Interviewer: The target is a bacterial SnoaL-like domain-containing protein: MAGTNIELIRSLYDAFARRDEEFIAAALDPEVEFHQTEQLPWGGHYKGFPEGVHAFFTKLRSHVDSRPEVERCWEAGDAVVVVGRTRGQVRASGKPFDVPIVVIWKIRNGKIISFEPFIDTPAMLEALAA

The starting binder is an antibody Fv: VH: EVQLVQSGAEVKKPGASVKVSCKASGYTYTALGTYWVRQAPGQGLEWIGEILLLLAMINFNEKFKSRATLTVDTSTSTAYLELSSLRSEDTAVYYCARGRGLGYWGQGTLVTVSS VL: DIQMTQSPSSLSASVGDRVTITCKASQNVNNELAWFQQKPGKAPKGLIYSASTLHSGVPSRFSGSGSGTDFTLTISSLQPEDFATYYCQQSYSLPWTFGQGTKVEIK

The two are predicted to dock like this:
């Protein structure tokens, strides 16, 4: 009903912060798709849980130690749009970053079917440059 | 039903290393996190660290970070803790645990470090 | 590190007694608090997570309450199989830390 998808996504971000893999796994549809711009080293199209999602985080963590933060979010049909930050350090250099990001989460039948972040790519690439 | 079966007891000399295994069976979730805790004789519980496969993270209690290595062999559903440069104060029962709230525990592996 | 202090360190009780064990965190841990039971020579057994949620198969005589820094485990009517050591544990901040334990003994 109204607000249920927002509650799921807010709980999901709390689970990321707490590293609660059990909650995260339960929230994902088995055929979930993760889409990240190919301009980033962890970019690509990752399909399925657990294989695709694991591959995404493996690639991401090989380059950065990051955590997401929510500033605002709202529902847009079957989507929840999250505006926030991704903060952390580049693994190779230790360089800190704090860049804005918008994430579109799509939900069907109470399960996340799509994750599509729109990060400030120039800022992220500048941090990755060492 | 999840069961965690750990490797058998080990006796080690100071300066050696030990590798404890933790095999999961009956597990319906794919490669989720494994947590490691130890208990010295007559003492309480001490968190060693975690290996989180979905999120691709490994975190340690700083006390162990320089000497501990956590790995997982996903093909056998087996997690490993390796602790190097052993000292007598590392004598303890080593446990693996899994699940939310650490709901599933292995039977424990006694590691005795003595000269 | 967040220190977890249990009270009492030990207690003696009879079958049928109501038993209350407290756990105090040195800093706020929200509801990220778990309770464990451990019998001699055995691995810990999860009782409660998220302060008040019972693990599957745990008898309803066990309950947890509290948030923030002050938490309570209650056994409403102690049974013979409940004589054990009980530990609280916070999972809010790394490193995760356990209380020192509370031994519940037969009177």
């Amino acid at each position: 009903m109204a607000g249920t998808n927002i509650e799921l996504i807010r709980s999901l971000y709390d689970a990321f912060a707490r590293r609660d893999e059990e909650f995260i796994a339960a929230a994902l549809d088995p055929e979930v798709e993760f889409h990240q711009t190919e301009q980033l080293p962890w970019g690509g199209h990752y399909k399925g849980f657990p294989e695709g999602v694991h591959a995404f985080f493996t690639k991401l963590r090989s380059h950065v130690d990051s955590r997401p933060e929510v500033e605002r979010c709202w529902e847009a049909g079957d989507a929840v749009v999250v505006v926030g930050r991704t903060r952390g350090q580049v693994r190779a250099s230790g360089k800190p970053f704090d860049v804005p990001i918008v994430v579109i989460w799509k939900i069907r039948n109470g399960k996340i079917i799509s994750f599509e972040p729109f990060i400030d790519t120039p800022a992220m690439l500048e941090a990755l440059a060492a | 039903e999840v069961q965690l079966v750990q490797s058998g007891a080990e006796v080690k000399k100071p300066g050696a290393s030990v590798k404890v295994s933790c095999k999961a069976s009956g597990y319906t979730y794919t490669a989720l996190g494994t947590y490691w805790v130890r208990q010295a004789p007559g003492q309480g519980l001490e968190w060693i660290g975690e290996i989180l496969l979905l999120l691709a993270m490994i975190n340690f209690n700083e006390k162990f970070k320089s000497r501990a290595t956590l790995t997982v062999d996903t093909s056998t559903s087996t997690a490993y803790l390796e602790l190097s440069s052993l000292r007598s104060e590392d004598t303890a029962v080593y446990y693996c645990a899994r699940g939310r709230g650490l709901g599933y525990w292995g039977q424990g592996t006694l590691v005795t470090v003595s000269s | 590190d967040i220190q977890m202090t249990q009270s009492p360190s030990s207690l003696s009780a009879s079958v049928g007694d109501r038993v209350t064990i407290t756990c105090k965190a040195s800093q706020n841990v929200n509801n990220e608090l778990a309770w464990f039971q451990q019998k001699p020579g055995k691995a810990p057994k999860g009782l409660i997570y998220s302060a008040s949620t019972l693990h599957s198969g745990v008898p309803s005589r066990f309950s947890g309450s509290g948030s923030g820094t002050d938490f309570t485990l209650t056994i409403s009517s102690l049974q013979p199989e409940d004589f054990a050591t009980y530990y609280c544990q916070q999972s809010y901040s790394l490193p995760w830390t356990f209380g020192q334990g509370t031994k519940v003994e037969i009177k």

Where do they meet?

Designer: On a mostly helical patch, where the target's charged Arg18 to Glu22 stretch adjoins hydrophobic Phe16, Ile24, Phe49 and Phe57. Binder residues carry VH or VL, unprefixed residues are the target's, and each chain is numbered sequentially. All structures and effects here come from computation, not experiment.

Interviewer: Should I expect VH L32M/L54I to boost binding?

Designer: No, expect no change. In CDR-H1, VH Met32 loses the leucine's packing on Glu22 and Ala25 and only grazes Glu21. In CDR-H2, VH Ile54 loses Ile24 and Val53. A new backbone hydrogen bond between VH Arg100 and Glu22 may compensate. The starting design remains the baseline.

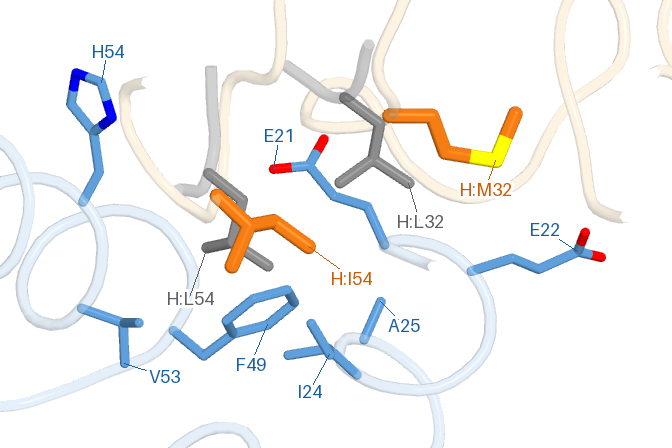
VH L32M/L54I near Glu21, Ala25 and Phe49, with old side chains gray, new ones orange and target residues blue. The close-ups each come from a single predicted structure, whose polar contacts are dashed; the text follows the consensus of the predictions, so the two can differ.

Interviewer: Would swapping the baseline for VH L53Y improve our hit?

Designer: Yes, a predicted improvement. VH Tyr53 keeps the backbone hydrogen bond to His54, loses the one to Glu21, and adds packing against Pro50 and His54, whose rings probably suit its broad face. This becomes the baseline.

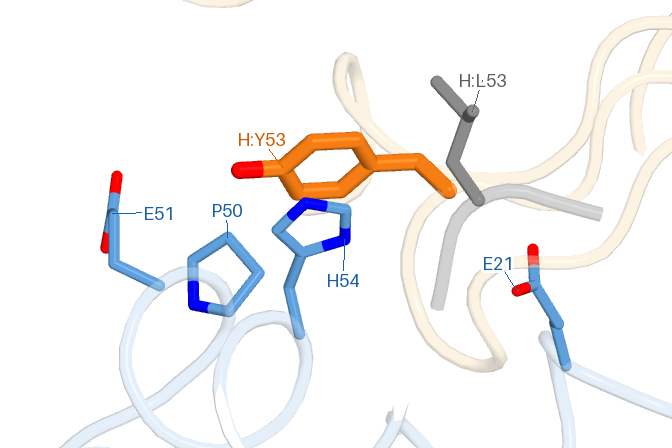
VH L53Y beside Pro50 and His54.

Interviewer: How would you categorise VH Y29S/L32H/L52F/L55S?

Designer: Strongly affinity-reducing, by prediction. VH Leu55 nestles against Phe16, Arg19, Glu21, Ile24 and Phe57; serine hydrogen-bonds to Glu21 but supplies none of that packing. That is a plausible cause, though VH positions 29 and 32 also lose Phe49.

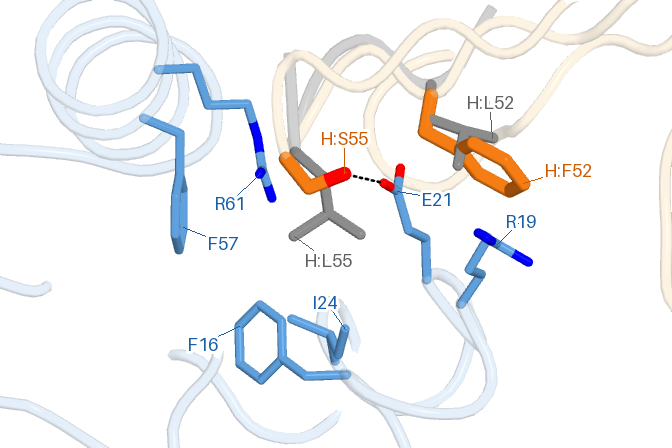
VH L52F/L55S among Phe16, Arg19, Glu21 and Phe57.

Interviewer: Would VH Y29D/Y53R bind any differently from the baseline?

Designer: No, essentially no differently in the model. Contacts with Phe49 and Pro50 are lost, but VH Arg53 still lies against His54, which may be what matters there. We keep the baseline.

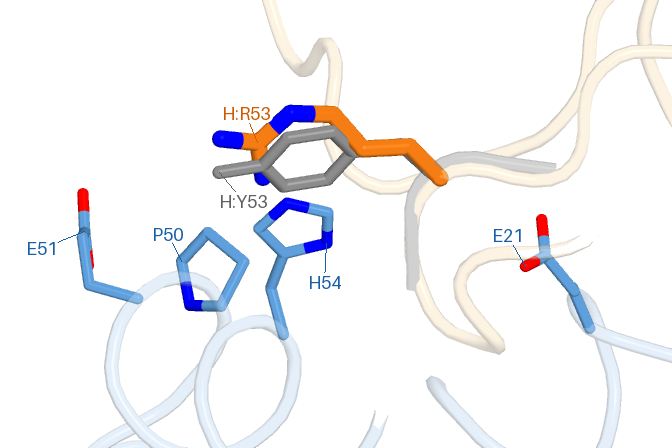
VH Y53R beside Pro50 and His54.

Interviewer: Should I expect a boost from VH Y29K/L32N/Y53N/L54N?

Designer: No, expect a decline. VH Asn53 lacks the tyrosine's packing, VH Asn54 gives up Glu21, Ile24 and Val53, and unchanged VH Leu55 slips off Arg19 and Phe57. Together, these polar side chains seem to loosen the loop's fit.

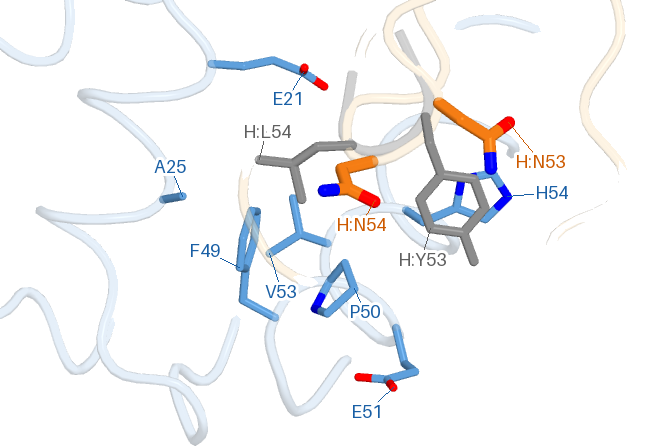
VH Y53N/L54N near Phe49, Pro50 and His54.

Interviewer: Would switching to VH Y29D/L32Q/L54V/L55K improve our hit?

Designer: No, a large predicted setback. The binder cannot be placed reliably, so there are no new contacts to interpret. Putting lysine's charge into VH Leu55's hydrophobic niche is one suspect.

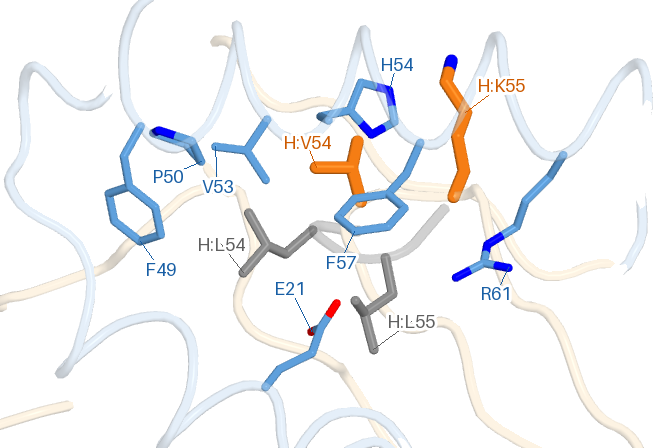
VH L54V/L55K laid onto the earlier pose, near Glu21, Phe49 and Phe57.

Interviewer: What category does VH Y53I/L55R fall into?

Designer: Predicted to be sharply affinity-reducing. VH Arg55 still touches Phe16, Ile24 and Phe57 and hydrogen-bonds to Phe16's backbone, but brings positive charge close to Arg61. VH Ile53 loses the packing on Pro50 and His54. Either could hurt.

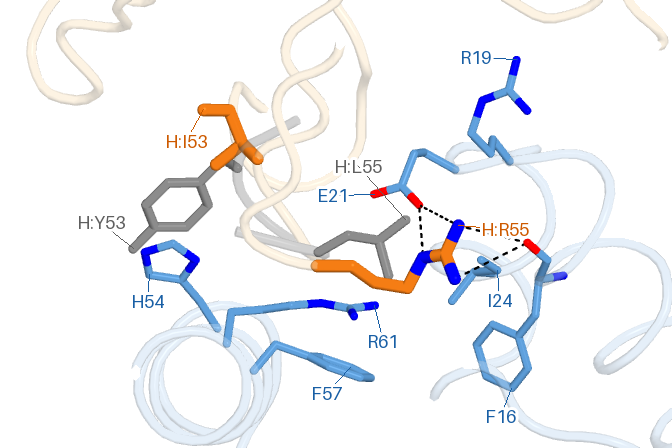
VH Y53I/L55R near Phe16, His54 and Arg61.

Interviewer: Would VH L52Y/R100W bind any differently?

Designer: Yes, more weakly, the model suggests. VH Tyr52 keeps the leucine's partners, Arg19 and Glu21. In CDR-H3, VH Trp100 rests on Arg18 but forfeits the arginine's salt bridge to Asp20, and VH Glu50 loses its bridge to Arg19. The added packing apparently cannot repay those losses.

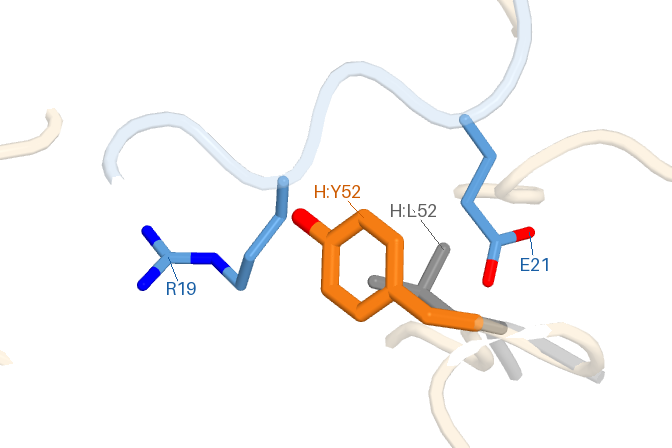
VH L52Y beside Arg19 and Glu21.

Interviewer: Should I expect VH L32K/L52A/G99R with VL L94W to boost binding?

Designer: No, expect a steep decline. VH Lys32 leaves Phe49, while small VH Ala52 loses Arg19 and scarcely reaches Glu21. VH Arg99 gains packing on Glu22 and VL Trp94 keeps Arg19. The lost leucine surfaces may dominate, but no substitution is isolated.

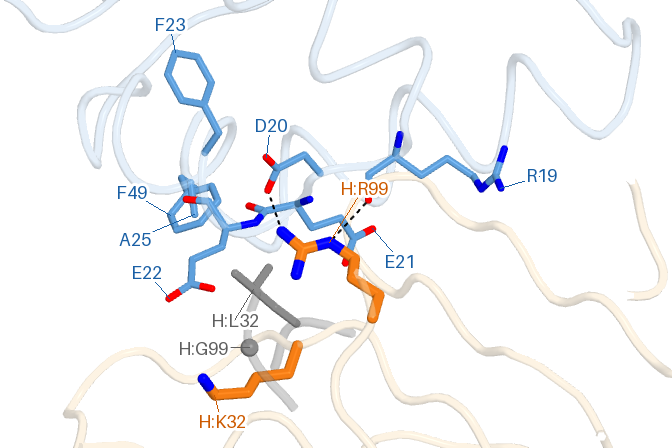
VH L32K/G99R near Glu21, Glu22 and Phe49.

Interviewer: Would swapping in VL E32W/Y92D improve our hit?

Designer: Yes, an improvement is predicted. In CDR-L1, VL Glu32 only brushes Arg18 in the baseline, whereas tryptophan packs against it, and aromatic faces generally suit arginine's flat, charged end. In CDR-L3, VL Asp92 just reaches Arg18, and VL Ser91 gains a backbone hydrogen bond to it. Both substitutions carry forward.

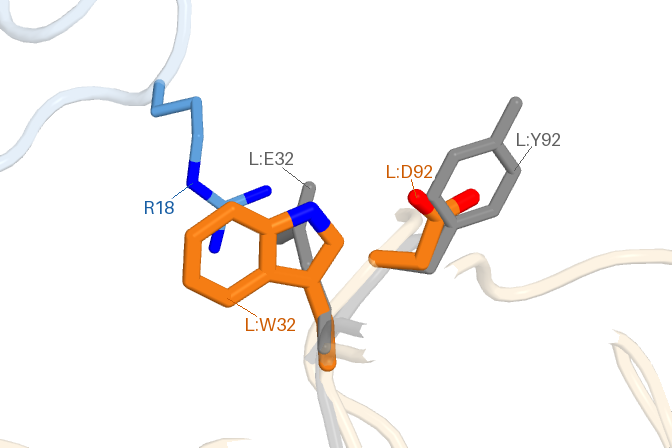
VL E32W/Y92D around Arg18.

Interviewer: Categorise VH G99N/R100Y/G101H with VL N30Y.

Designer: Affinity-enhancing, as computed. VH Tyr100 trades the Asp20 salt bridge for packing along Arg18, Arg19 and Asp20, a hydrogen bond to Arg18's backbone, and a backbone hydrogen bond to Glu22. The other three make little or no contact, so the tyrosine is the likeliest contributor, though that is unproven. All four join the baseline.

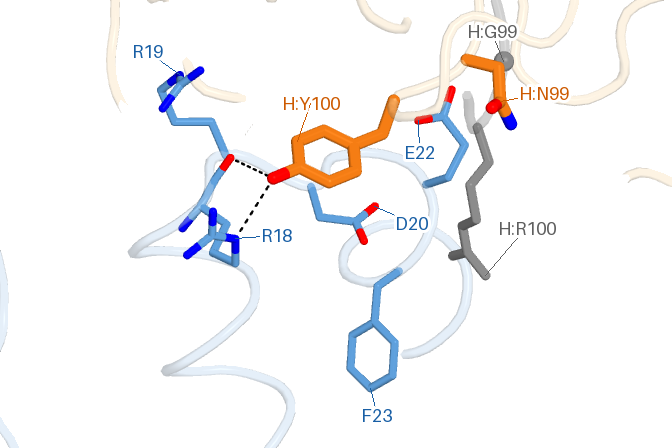
VH G99N/R100Y near Arg18, Asp20 and Glu22.

Interviewer: Would VH Y27T/L52V/L54V with VL D92Y bind any differently?

Designer: No, essentially no difference is predicted. VH Thr27 drops a hydrogen bond to Glu22, VH Val54 retains only Phe49, and VL Tyr92 loses the salt bridge that aspartate now makes with Arg18. VH Val52 keeps both partners, and new VL contacts with Ala17, Arg18 and Arg19 may offset the losses. The baseline stands.

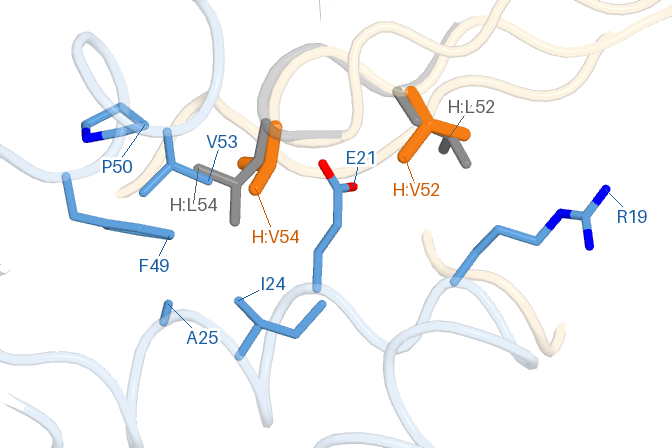
VH L52V/L54V near Arg19, Glu21 and Phe49.

Interviewer: Should I expect VH L55G to boost binding?

Designer: No, expect a large decline, with no dependable bound arrangement. This lone substitution shows that the model relies on VH Leu55. Glycine presumably empties the niche among Phe16, Ile24 and Phe57, and may make the loop floppier.

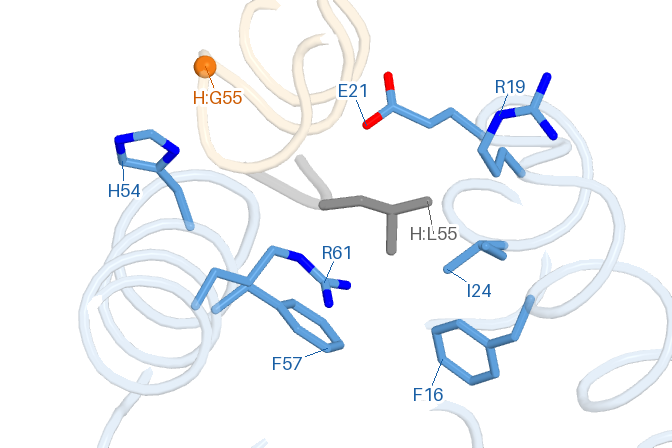
VH L55G laid onto the earlier pose, near Phe16, Ile24 and Phe57.

Interviewer: Would moving to VH L52H with VL S91Y improve our hit?

Designer: No, a predicted setback. VH His52 adds a hydrogen bond to Glu21, and VL Tyr91 a backbone one to Arg18. However, VH Leu54 loses Glu21 and VH Leu32 loses Ala25, so the new bonds may come at the expense of neighbouring fit.

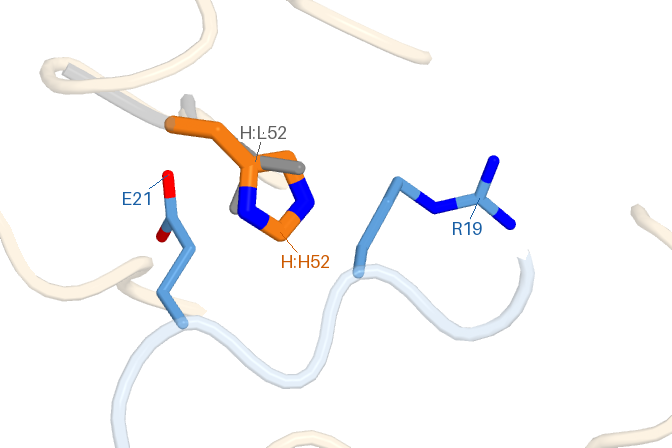
VH L52H beside Arg19 and Glu21.

Interviewer: How would you categorise VH A56T/N59D/N99A with VL S91P?

Designer: Strongly affinity-reducing in the model. VH Thr56 adds contacts around His54, Phe57 and Thr58, and VH Asp59 forms a salt bridge with Arg19 while VH Glu50 loses its own. VH Leu32 also comes off Glu21 and Ala25. These exchanges don't explain so large a drop.

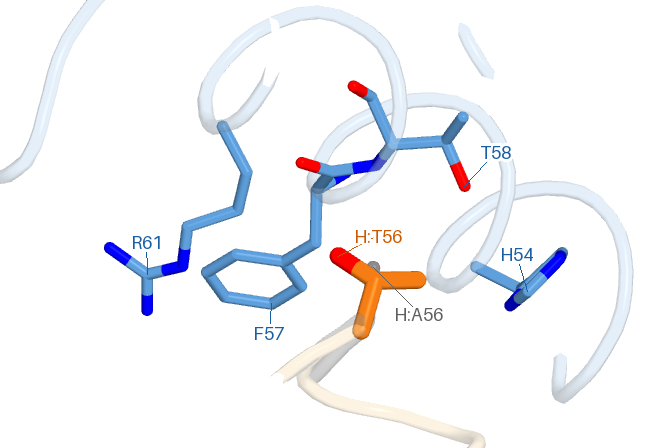
VH A56T near His54, Phe57 and Thr58.

Interviewer: Would VH Y27K bind any differently?

Designer: No, the prediction is essentially unchanged. The tyrosine's hydrogen bond to Glu22 disappears and lysine finds no lasting partner, so that bond seems dispensable. The baseline stays.

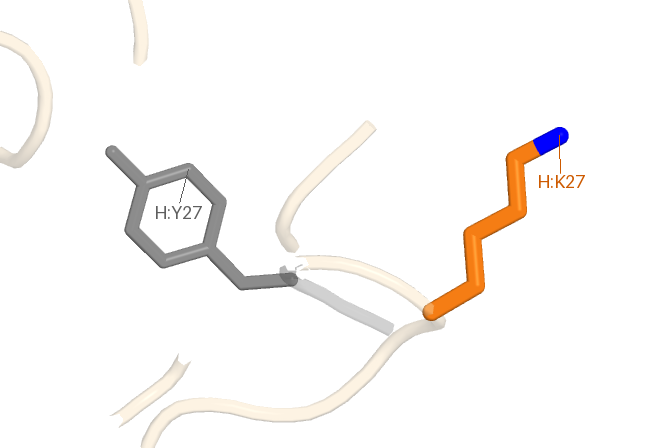
VH Y27K, with the old binder laid onto the new pose and no target residue close enough to draw.

Interviewer: Should I expect a boost from VH L54N?

Designer: No, expect no change. Asparagine keeps Glu21 and Phe49 but loses Ile24, Pro50 and Val53. VH Thr30 and VH Ala31 gain packing as VH Leu32 sheds some, suggesting that CDR-H1 adjusts. We keep the leucine.

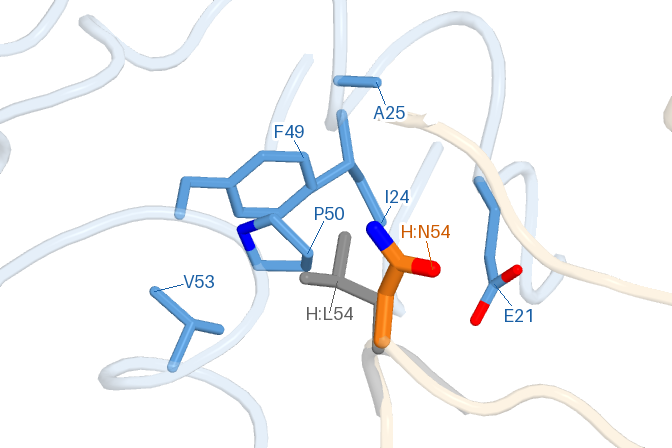
VH L54N near Glu21, Ile24 and Phe49.

Interviewer: Which design is best overall?

Designer: The one carrying VH L53Y/G99N/R100Y/G101H and VL N30Y/E32W/Y92D. Its interface is modelled with confidence, and it is predicted to bind far better than the start: VH: EVQLVQSGAEVKKPGASVKVSCKASGYTYTALGTYWVRQAPGQGLEWIGEILYLLAMINFNEKFKSRATLTVDTSTSTAYLELSSLRSEDTAVYYCARNYHLGYWGQGTLVTVSS VL: DIQMTQSPSSLSASVGDRVTITCKASQNVYNWLAWFQQKPGKAPKGLIYSASTLHSGVPSRFSGSGSGTDFTLTISSLQPEDFATYYCQQSDSLPWTFGQGTKVEIK

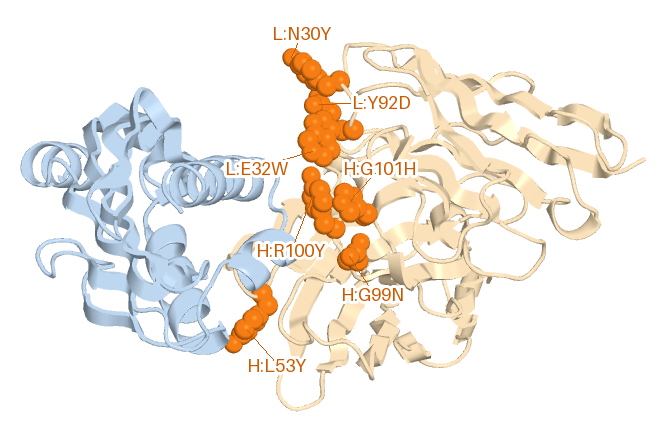
The final complex, with the target pale blue, the binder pale orange and side chains that differ from the start as orange spheres.

Interviewer: What does this target want from a binder?

Designer: The predictions favor leucine at VH 55, seated against Phe16, Ile24 and Phe57, and a side chain at VH 53 that lies against His54, as tyrosine does. They also favor surrounding Arg18 with aromatic VH Tyr100 and VL Trp32, although each arrives alongside other substitutions. Acidic VL Asp92 complements Arg18 but appears replaceable.

Aliphatic leucine or valine appears to suit VH 52, while VH 27 and VH 54 tolerate some change. Designs that lose the salt bridge from VH Glu50 to Arg19 fare worse, and extra hydrogen bonds guarantee nothing. Above all, the predictions favor avoiding tiny, polar or charged residues at VH 55.